# Designing a minibinder against a PVC-group acylphosphatase

A glycine-rich loop offers a binder little to grip except backbone, and any water stripped from those polar groups has to be replaced by well-aimed hydrogen bonds. This site on an acylphosphatase from the PVC group of bacteria has such a loop, surrounded by charged arginines and broad aromatic side chains. The binder is a helical protein of 74 residues. All structures here, and every gain, loss or tie in binding, are computed estimates rather than measurements.

Target sequence: MKGHSKQHIRCIFHGRVQGVGFRYTTLHVAGRYDVAGHVRNMPDGTVELVAEGAPGEIEKFIAEVEKRMERYISHKTVERSNQIAGLEGFDIAF

Starting binder: SREEELRVAREMLREFWRQLKEEGIIPEDVTFEELLEMMARGKLKKIKPLVDDFGRVLRLVMEDERRRGRLRRQ

Predicted structure:
């Protein structure tokens, strides 16, 4: 699908990122973009963000989350893939 | 600093509450102290995962409010 290319992205946010409204912020922001996926607190203290959608939508989505949470984020790691899982909706995962 | 952490924590909670009011989840005239109590006592069950996401900042603000005498003590 030439005009429908989707990307799968997995971000791990490091820093003081748990307990500070990171998942709420991400869920709220996700409602403004055409993205599917989840946000999850990881046992190691990081936050995982998985998203599928058009690359431009994903970029805008993640940039807004990062801007809102920048004081808590020390760094992120990013994995991109064209292997689409077919995720539907966006929610907090556990 | 402690003071800066509290300022930021309160800003995060105010933004969260502003969104809840805009979405009709809580009444617009609920006070700051009432919202803190509602979150801490689990009164917002349908959004419990969202409330739990503020656990660190909620504890910080609740401790300060109790110290100032603006919330009931346990």

Helices 1 and 3 of the binder face the site. In each round, a script makes one or more swaps in the parent, meaning the best design so far, and the variant is compared with that parent.

## Helix 1 and the approach to the loop

Round 1 makes M12F and E15D, and the variant is predicted to lose affinity. In the parent, binder Met12 grazes the target's Val20, Met69 and Tyr72, while binder Glu15 has no lasting contact. The variant cannot be placed reliably on the target. A rigid ring may fit less easily than flexible methionine, but the two swaps cannot be separated.

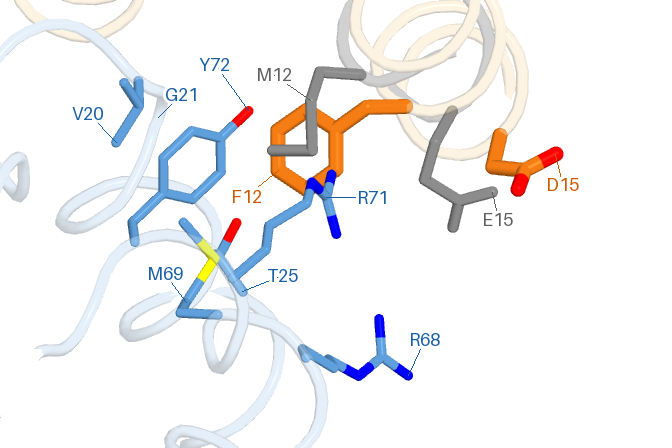
M12F and E15D near target Val20, Met69 and Tyr72, with old side chains gray, new ones orange and target residues blue. Only one of the repeated predictions is pictured each time, with dashes for its possible hydrogen bonds; a bond that most other predictions lack is treated as absent in the text.

Round 2 sets Q19N and D53Q against the parent, and binding is computed to be far worse. Binder Gln19 lies against the target's Tyr24 and His28 and hydrogen-bonds to the latter. Binder Asp53 hydrogen-bonds to the backbone of target Phe22, Arg23 and Tyr24, forms a salt bridge with Arg23, and bonds through its own backbone to Val20 and Gly21. The variant, which shortens one side chain and lengthens and neutralizes the other, has no dependable pose.

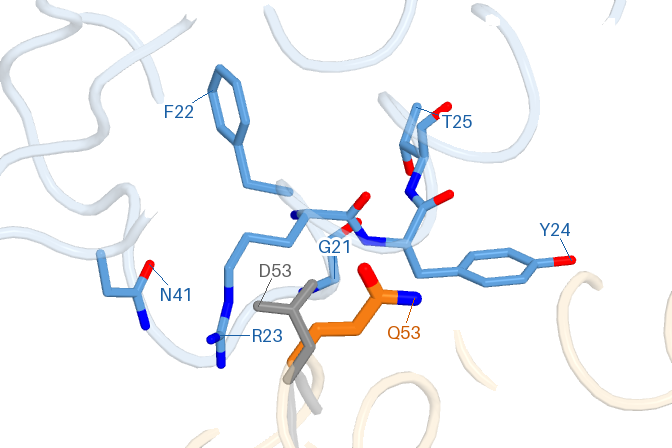
D53Q laid onto the earlier pose, beside target Phe22, Arg23 and Tyr24.

In round 3, the sequence containing D52P is predicted to bind much more loosely. Binder Asp52 only brushes target Arg23, so little direct contact is at stake, yet the modelled complex becomes uncertain. Proline lacks an amide hydrogen and restricts the backbone, which could distort helix 3 right beside binder Asp53.

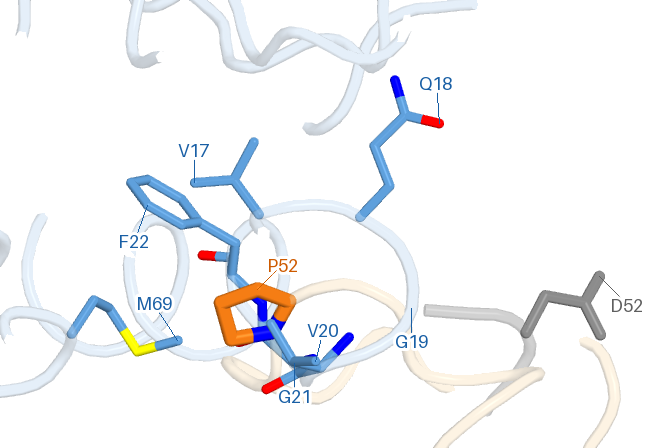
D52P overlaid on the earlier pose, near target Gly19, Val20 and Gly21.

## Val20, His28 and the Tyr24 face

For round 4, calculations indicate that V57L favors complex formation. Like the valine, binder Leu57 makes a backbone hydrogen bond with target Gly19 and rests against Val20. The contacts show no immediate difference, but leucine reaches farther and suits a helix better, and either could help. V57L is carried forward.

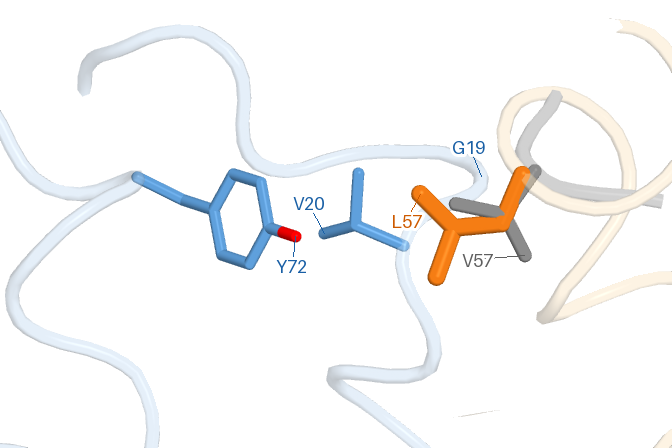
V57L with target Gly19, Val20 and Tyr72.

With E4D, L6V and Q19H in round 5, the binder's hold is expected to tighten. Binder residue 4 loses a glancing touch on target Arg71, and residue 6 has no stable contact either way. In this parent, Gln19 hydrogen-bonds to target Tyr24, and His19 keeps both that bond and the packing against target His28. Binder Glu15 also gains a salt bridge with target Arg68. A polar ring plausibly suits these aromatic neighbors, though no single swap can take the credit. All three enter the parent.

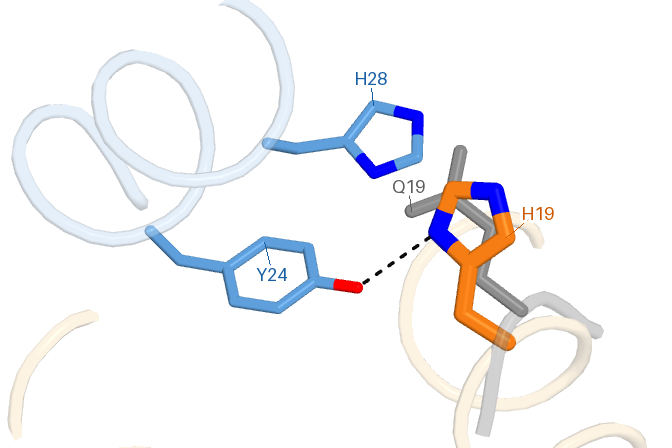
Q19H beside target Tyr24 and His28.

The round 6 variant, F16Y with D52N, is predicted to lose much of its affinity. Binder Phe16 leans on target Tyr24, and binder Asp52 skims target Gly19 and Arg23. No trustworthy pose emerges after the swaps. The new hydroxyl may lack room or a partner, or losing a negative charge near the arginine may matter.

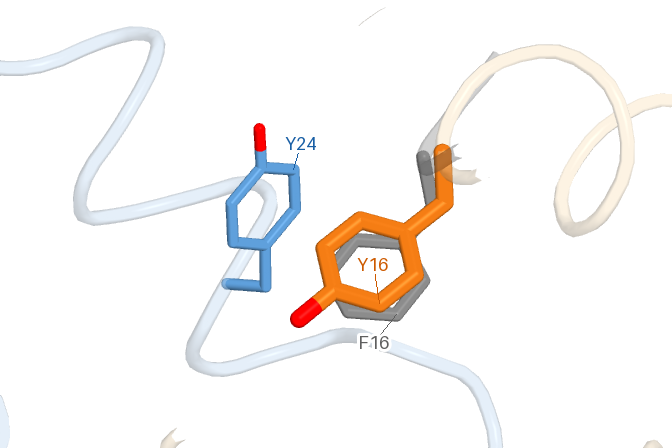
F16Y laid onto the earlier pose, next to target Tyr24.

Round 7 compares V30T and L71I with the parent, and computed binding is better. Neither binder position, one in a loop and one in helix 3, touches the target consistently before or after. The contacts do not explain this gain. Both swaps are kept.

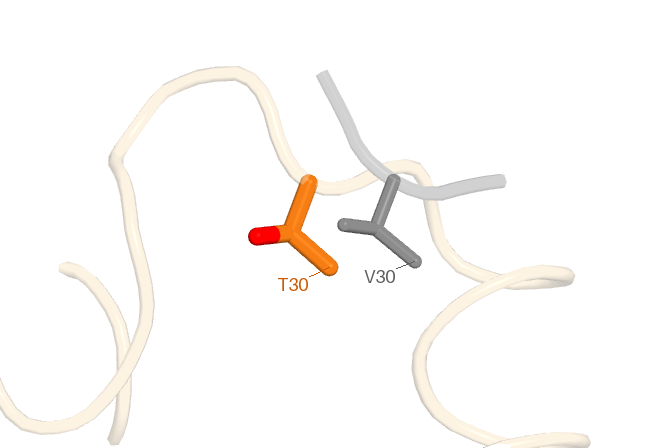
V30T, with no target residue close enough to draw.

## The loop and its flanking arginines

In round 8, the sequence with D53E and L57G is modelled as binding far more loosely. Binder Glu53 retains the salt bridge with target Arg23 but loses the aspartate's hydrogen bonds to the target backbone. The parent's Leu57 sits against target Val20 and Tyr72, whereas Gly57 makes only faint contacts and loses the backbone bond to Gly19. The binder adopts a different pose, so keeping the charge is apparently not enough to preserve the fit.

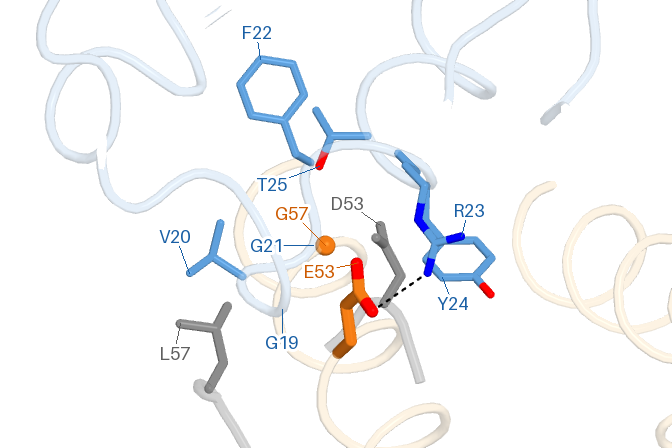
D53E and L57G along the target stretch from Gly19 to Thr25.

Calculations for round 9 indicate that E5H, F16L and P49R strongly disfavor the complex. In the parent, binder Glu5 forms a salt bridge with target Arg16, Phe16 meets target Tyr24, and Pro49 lies against target Phe94. The variant's placement is unreliable. It removes an acid, shrinks an aromatic contact and adds positive charge facing an arginine-rich site, any of which could contribute.

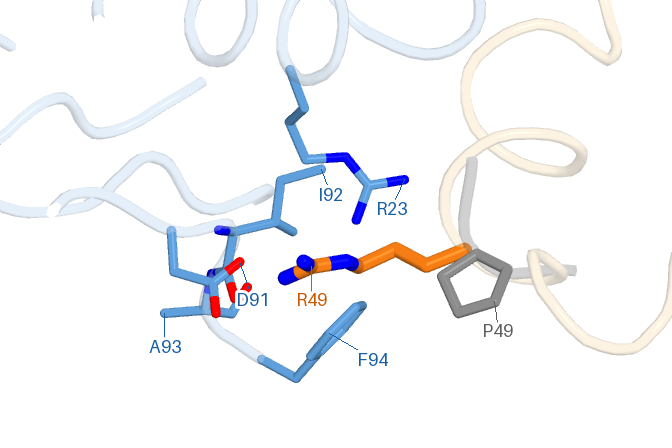
P49R overlaid on the earlier pose, near target Arg23, Ile92 and Phe94.

Given E5F, L50K and D53H in round 10, the hold is expected to loosen sharply. The swaps remove the acids that pair with target Arg16 and Arg23, and put a charge where binder Leu50 covers target Tyr24. No credible arrangement is found. Histidine is probably a poor substitute for a compact carboxylate, though it is not tested alone.

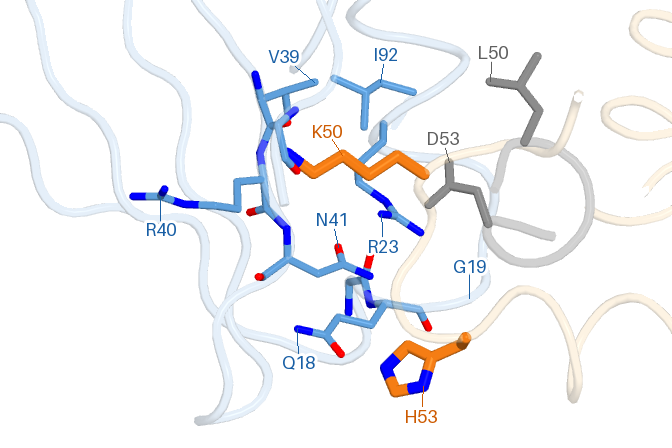
D53H and L50K laid onto the earlier pose, with target Gly19, Arg23 and Asn41.

The round 11 variant, V8S with M12E, is predicted to suffer a large loss of affinity. Binder Ser8 trades valine's packing on target Arg71 for a hydrogen bond. The parent's Met12 nestles against target Met69, while Glu12 only grazes Arg68 and Tyr72. Farther away, binder Gly55 loses its backbone bond to target Gly19, and binder Arg56 comes off target Val20. This suggests that nonpolar packing by helix 1 helps seat helix 3.

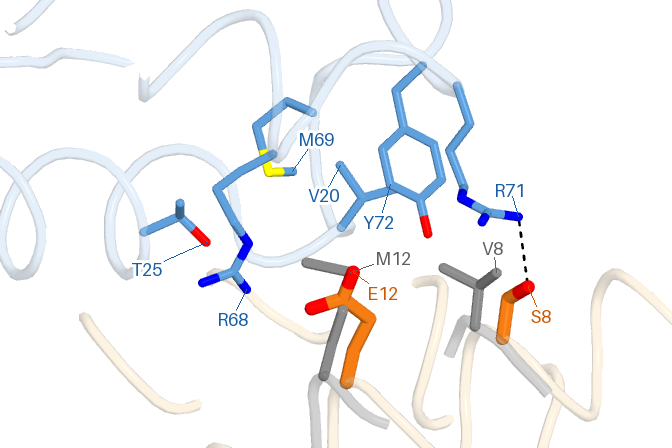
M12E and V8S facing target Arg68, Met69, Arg71 and Tyr72.

Round 12 weighs E5V, F54L and R56P against the parent, and predicted binding is far worse. Besides removing the salt bridge to target Arg16, the swaps replace binder Phe54, which covers target Gly21 and Tyr24, and binder Arg56, which lies along target Gly19 and Val20 and makes a backbone bond with Gly19. The resulting pose is uncertain. Proline could disrupt that backbone pairing, but the other swaps may share the cost.

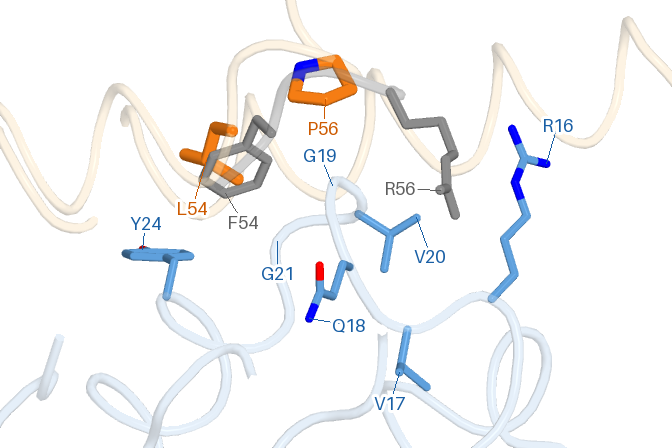
R56P and F54L near target Gly19, Val20, Gly21 and Tyr24.

## Around Gly21, Arg23 and Tyr24

In round 13, the sequence containing only D53Q is predicted to bind much more loosely. The parent's Asp53 engages both the target backbone and Arg23, and with glutamine no reliable complex forms in the model. This isolates a swap from round 2, now in a later parent. The likely reason is that backbone amides at the start of a target helix, with an arginine alongside, suit a short anion. Glutamine is both longer and neutral.

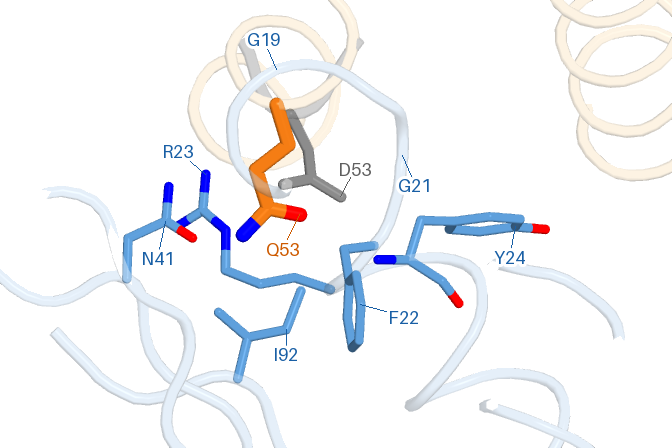
D53Q overlaid on the earlier pose, among target Gly21, Phe22, Arg23 and Tyr24.

Calculations in round 14 indicate that F54E alone strongly disfavors complex formation. Binder Phe54 lies over target Gly21 and against Tyr24, while the glutamate variant finds no settled position. Glycine leaves room for a flat ring to approach closely, and a carboxylate there would presumably lose both that packing and some of its water.

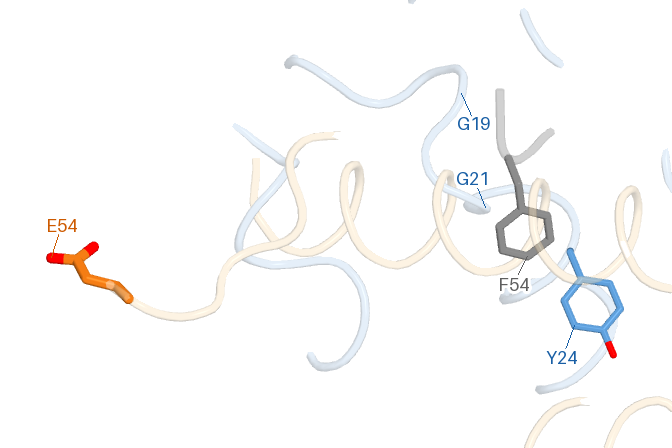
F54E laid onto the earlier pose, beside target Gly19, Gly21 and Tyr24.

With D4E, M12L and H19D in round 15, the hold is expected to weaken greatly. Binder Glu4 turns a slight touch on target Arg71 into a salt bridge. Binder Asp19 hydrogen-bonds to target Tyr24 and His28 but gives up histidine's packing on both. Binder Leu12 only skims target Met69 and its neighbors, where methionine sits firmly. The added polar contacts seem unable to repay the lost packing.

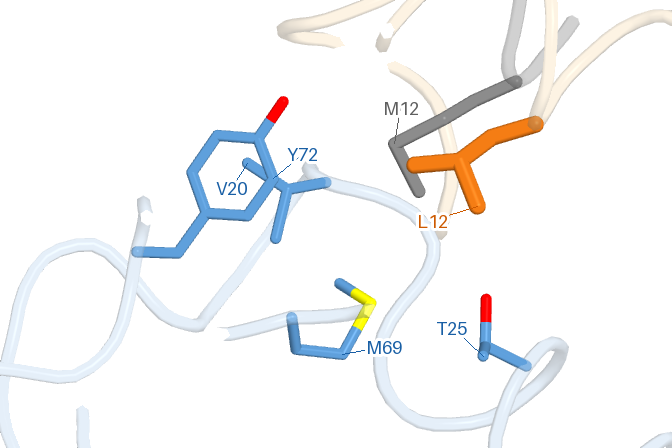
M12L among target Val20, Thr25, Met69 and Tyr72.

The round 16 variant, with D53N, R56K and L57E, is predicted to lose a great deal of affinity. All three binder positions make backbone bonds to the target loop in the parent, and the variant cannot be positioned with confidence. Asparagine keeps aspartate's size but drops its charge, lysine replaces the arginine lying along the loop, and glutamate brings charge to target Val20 and Tyr72. Their separate effects are unknown.

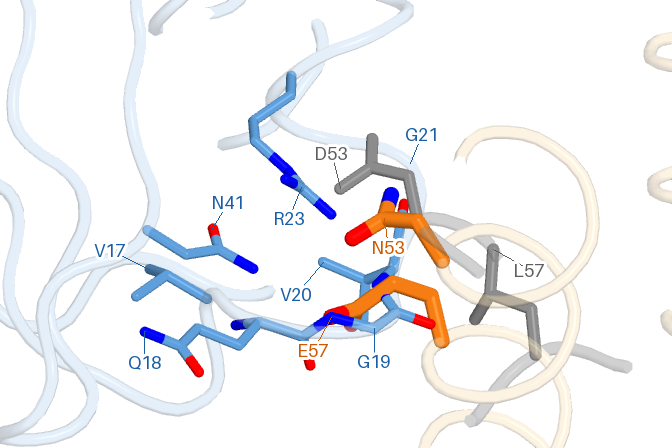
D53N and L57E overlaid on the earlier pose, near target Gly19, Val20 and Arg23.

Round 17 tests E5F and F54Q against the parent, and binding is computed to be far worse. The binder gives up the acid paired with target Arg16 and the ring covering target Gly21 and Tyr24, leaving no convincing pose. This fits a need for an aromatic at position 54, although E5F may also contribute.

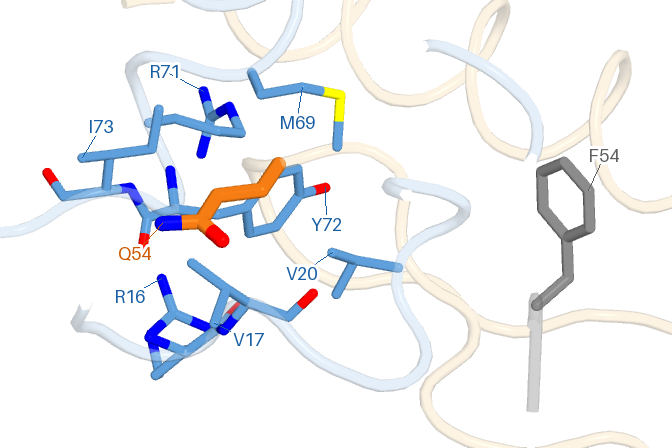
F54Q laid onto the earlier pose, with target Val20, Met69 and Tyr72.

## The whole interface

The best design is the round 7 variant, which carries E4D, L6V, Q19H, V30T, V57L and L71I. It is predicted to bind far better than the starting design, with a confidently modelled interface.

Final binder: SREDEVRVAREMLREFWRHLKEEGIIPEDTTFEELLEMMARGKLKKIKPLVDDFGRLLRLVMEDERRRGRIRRQ

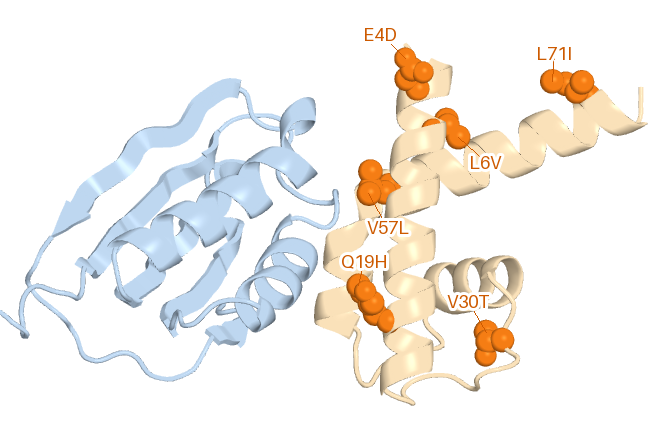
The final complex, with the target pale blue, the binder pale orange and side chains that differ from the start as orange spheres.

## What this target wants

The predictions favor aspartate at binder position 53, bonding to the backbone of target Phe22 through Tyr24 and pairing with Arg23. Next to it they favor phenylalanine at 54, over target Gly21 and Tyr24. Binder residues 55 to 57 meet target Gly19 through their backbone, and leucine at 57 is preferred to valine against target Val20. Single swaps support the choices at 53, 54 and 57, and argue against proline at 52.

The remaining preferences rest on combined swaps and are less certain. Binder Phe16 and Leu50 give target Tyr24 a nonpolar surround, and His19 adds a hydrogen bond to it while contacting target His28. Binder Val8, Met12 and Pro49 pack against target Arg71, Met69 and Phe94 respectively, and Glu5 supplies an acid for target Arg16.

The models argue against lengthening or neutralizing the side chain at binder position 53, placing proline in this stretch of helix 3, and exchanging close nonpolar packing for polar groups, even where those groups gain a hydrogen bond.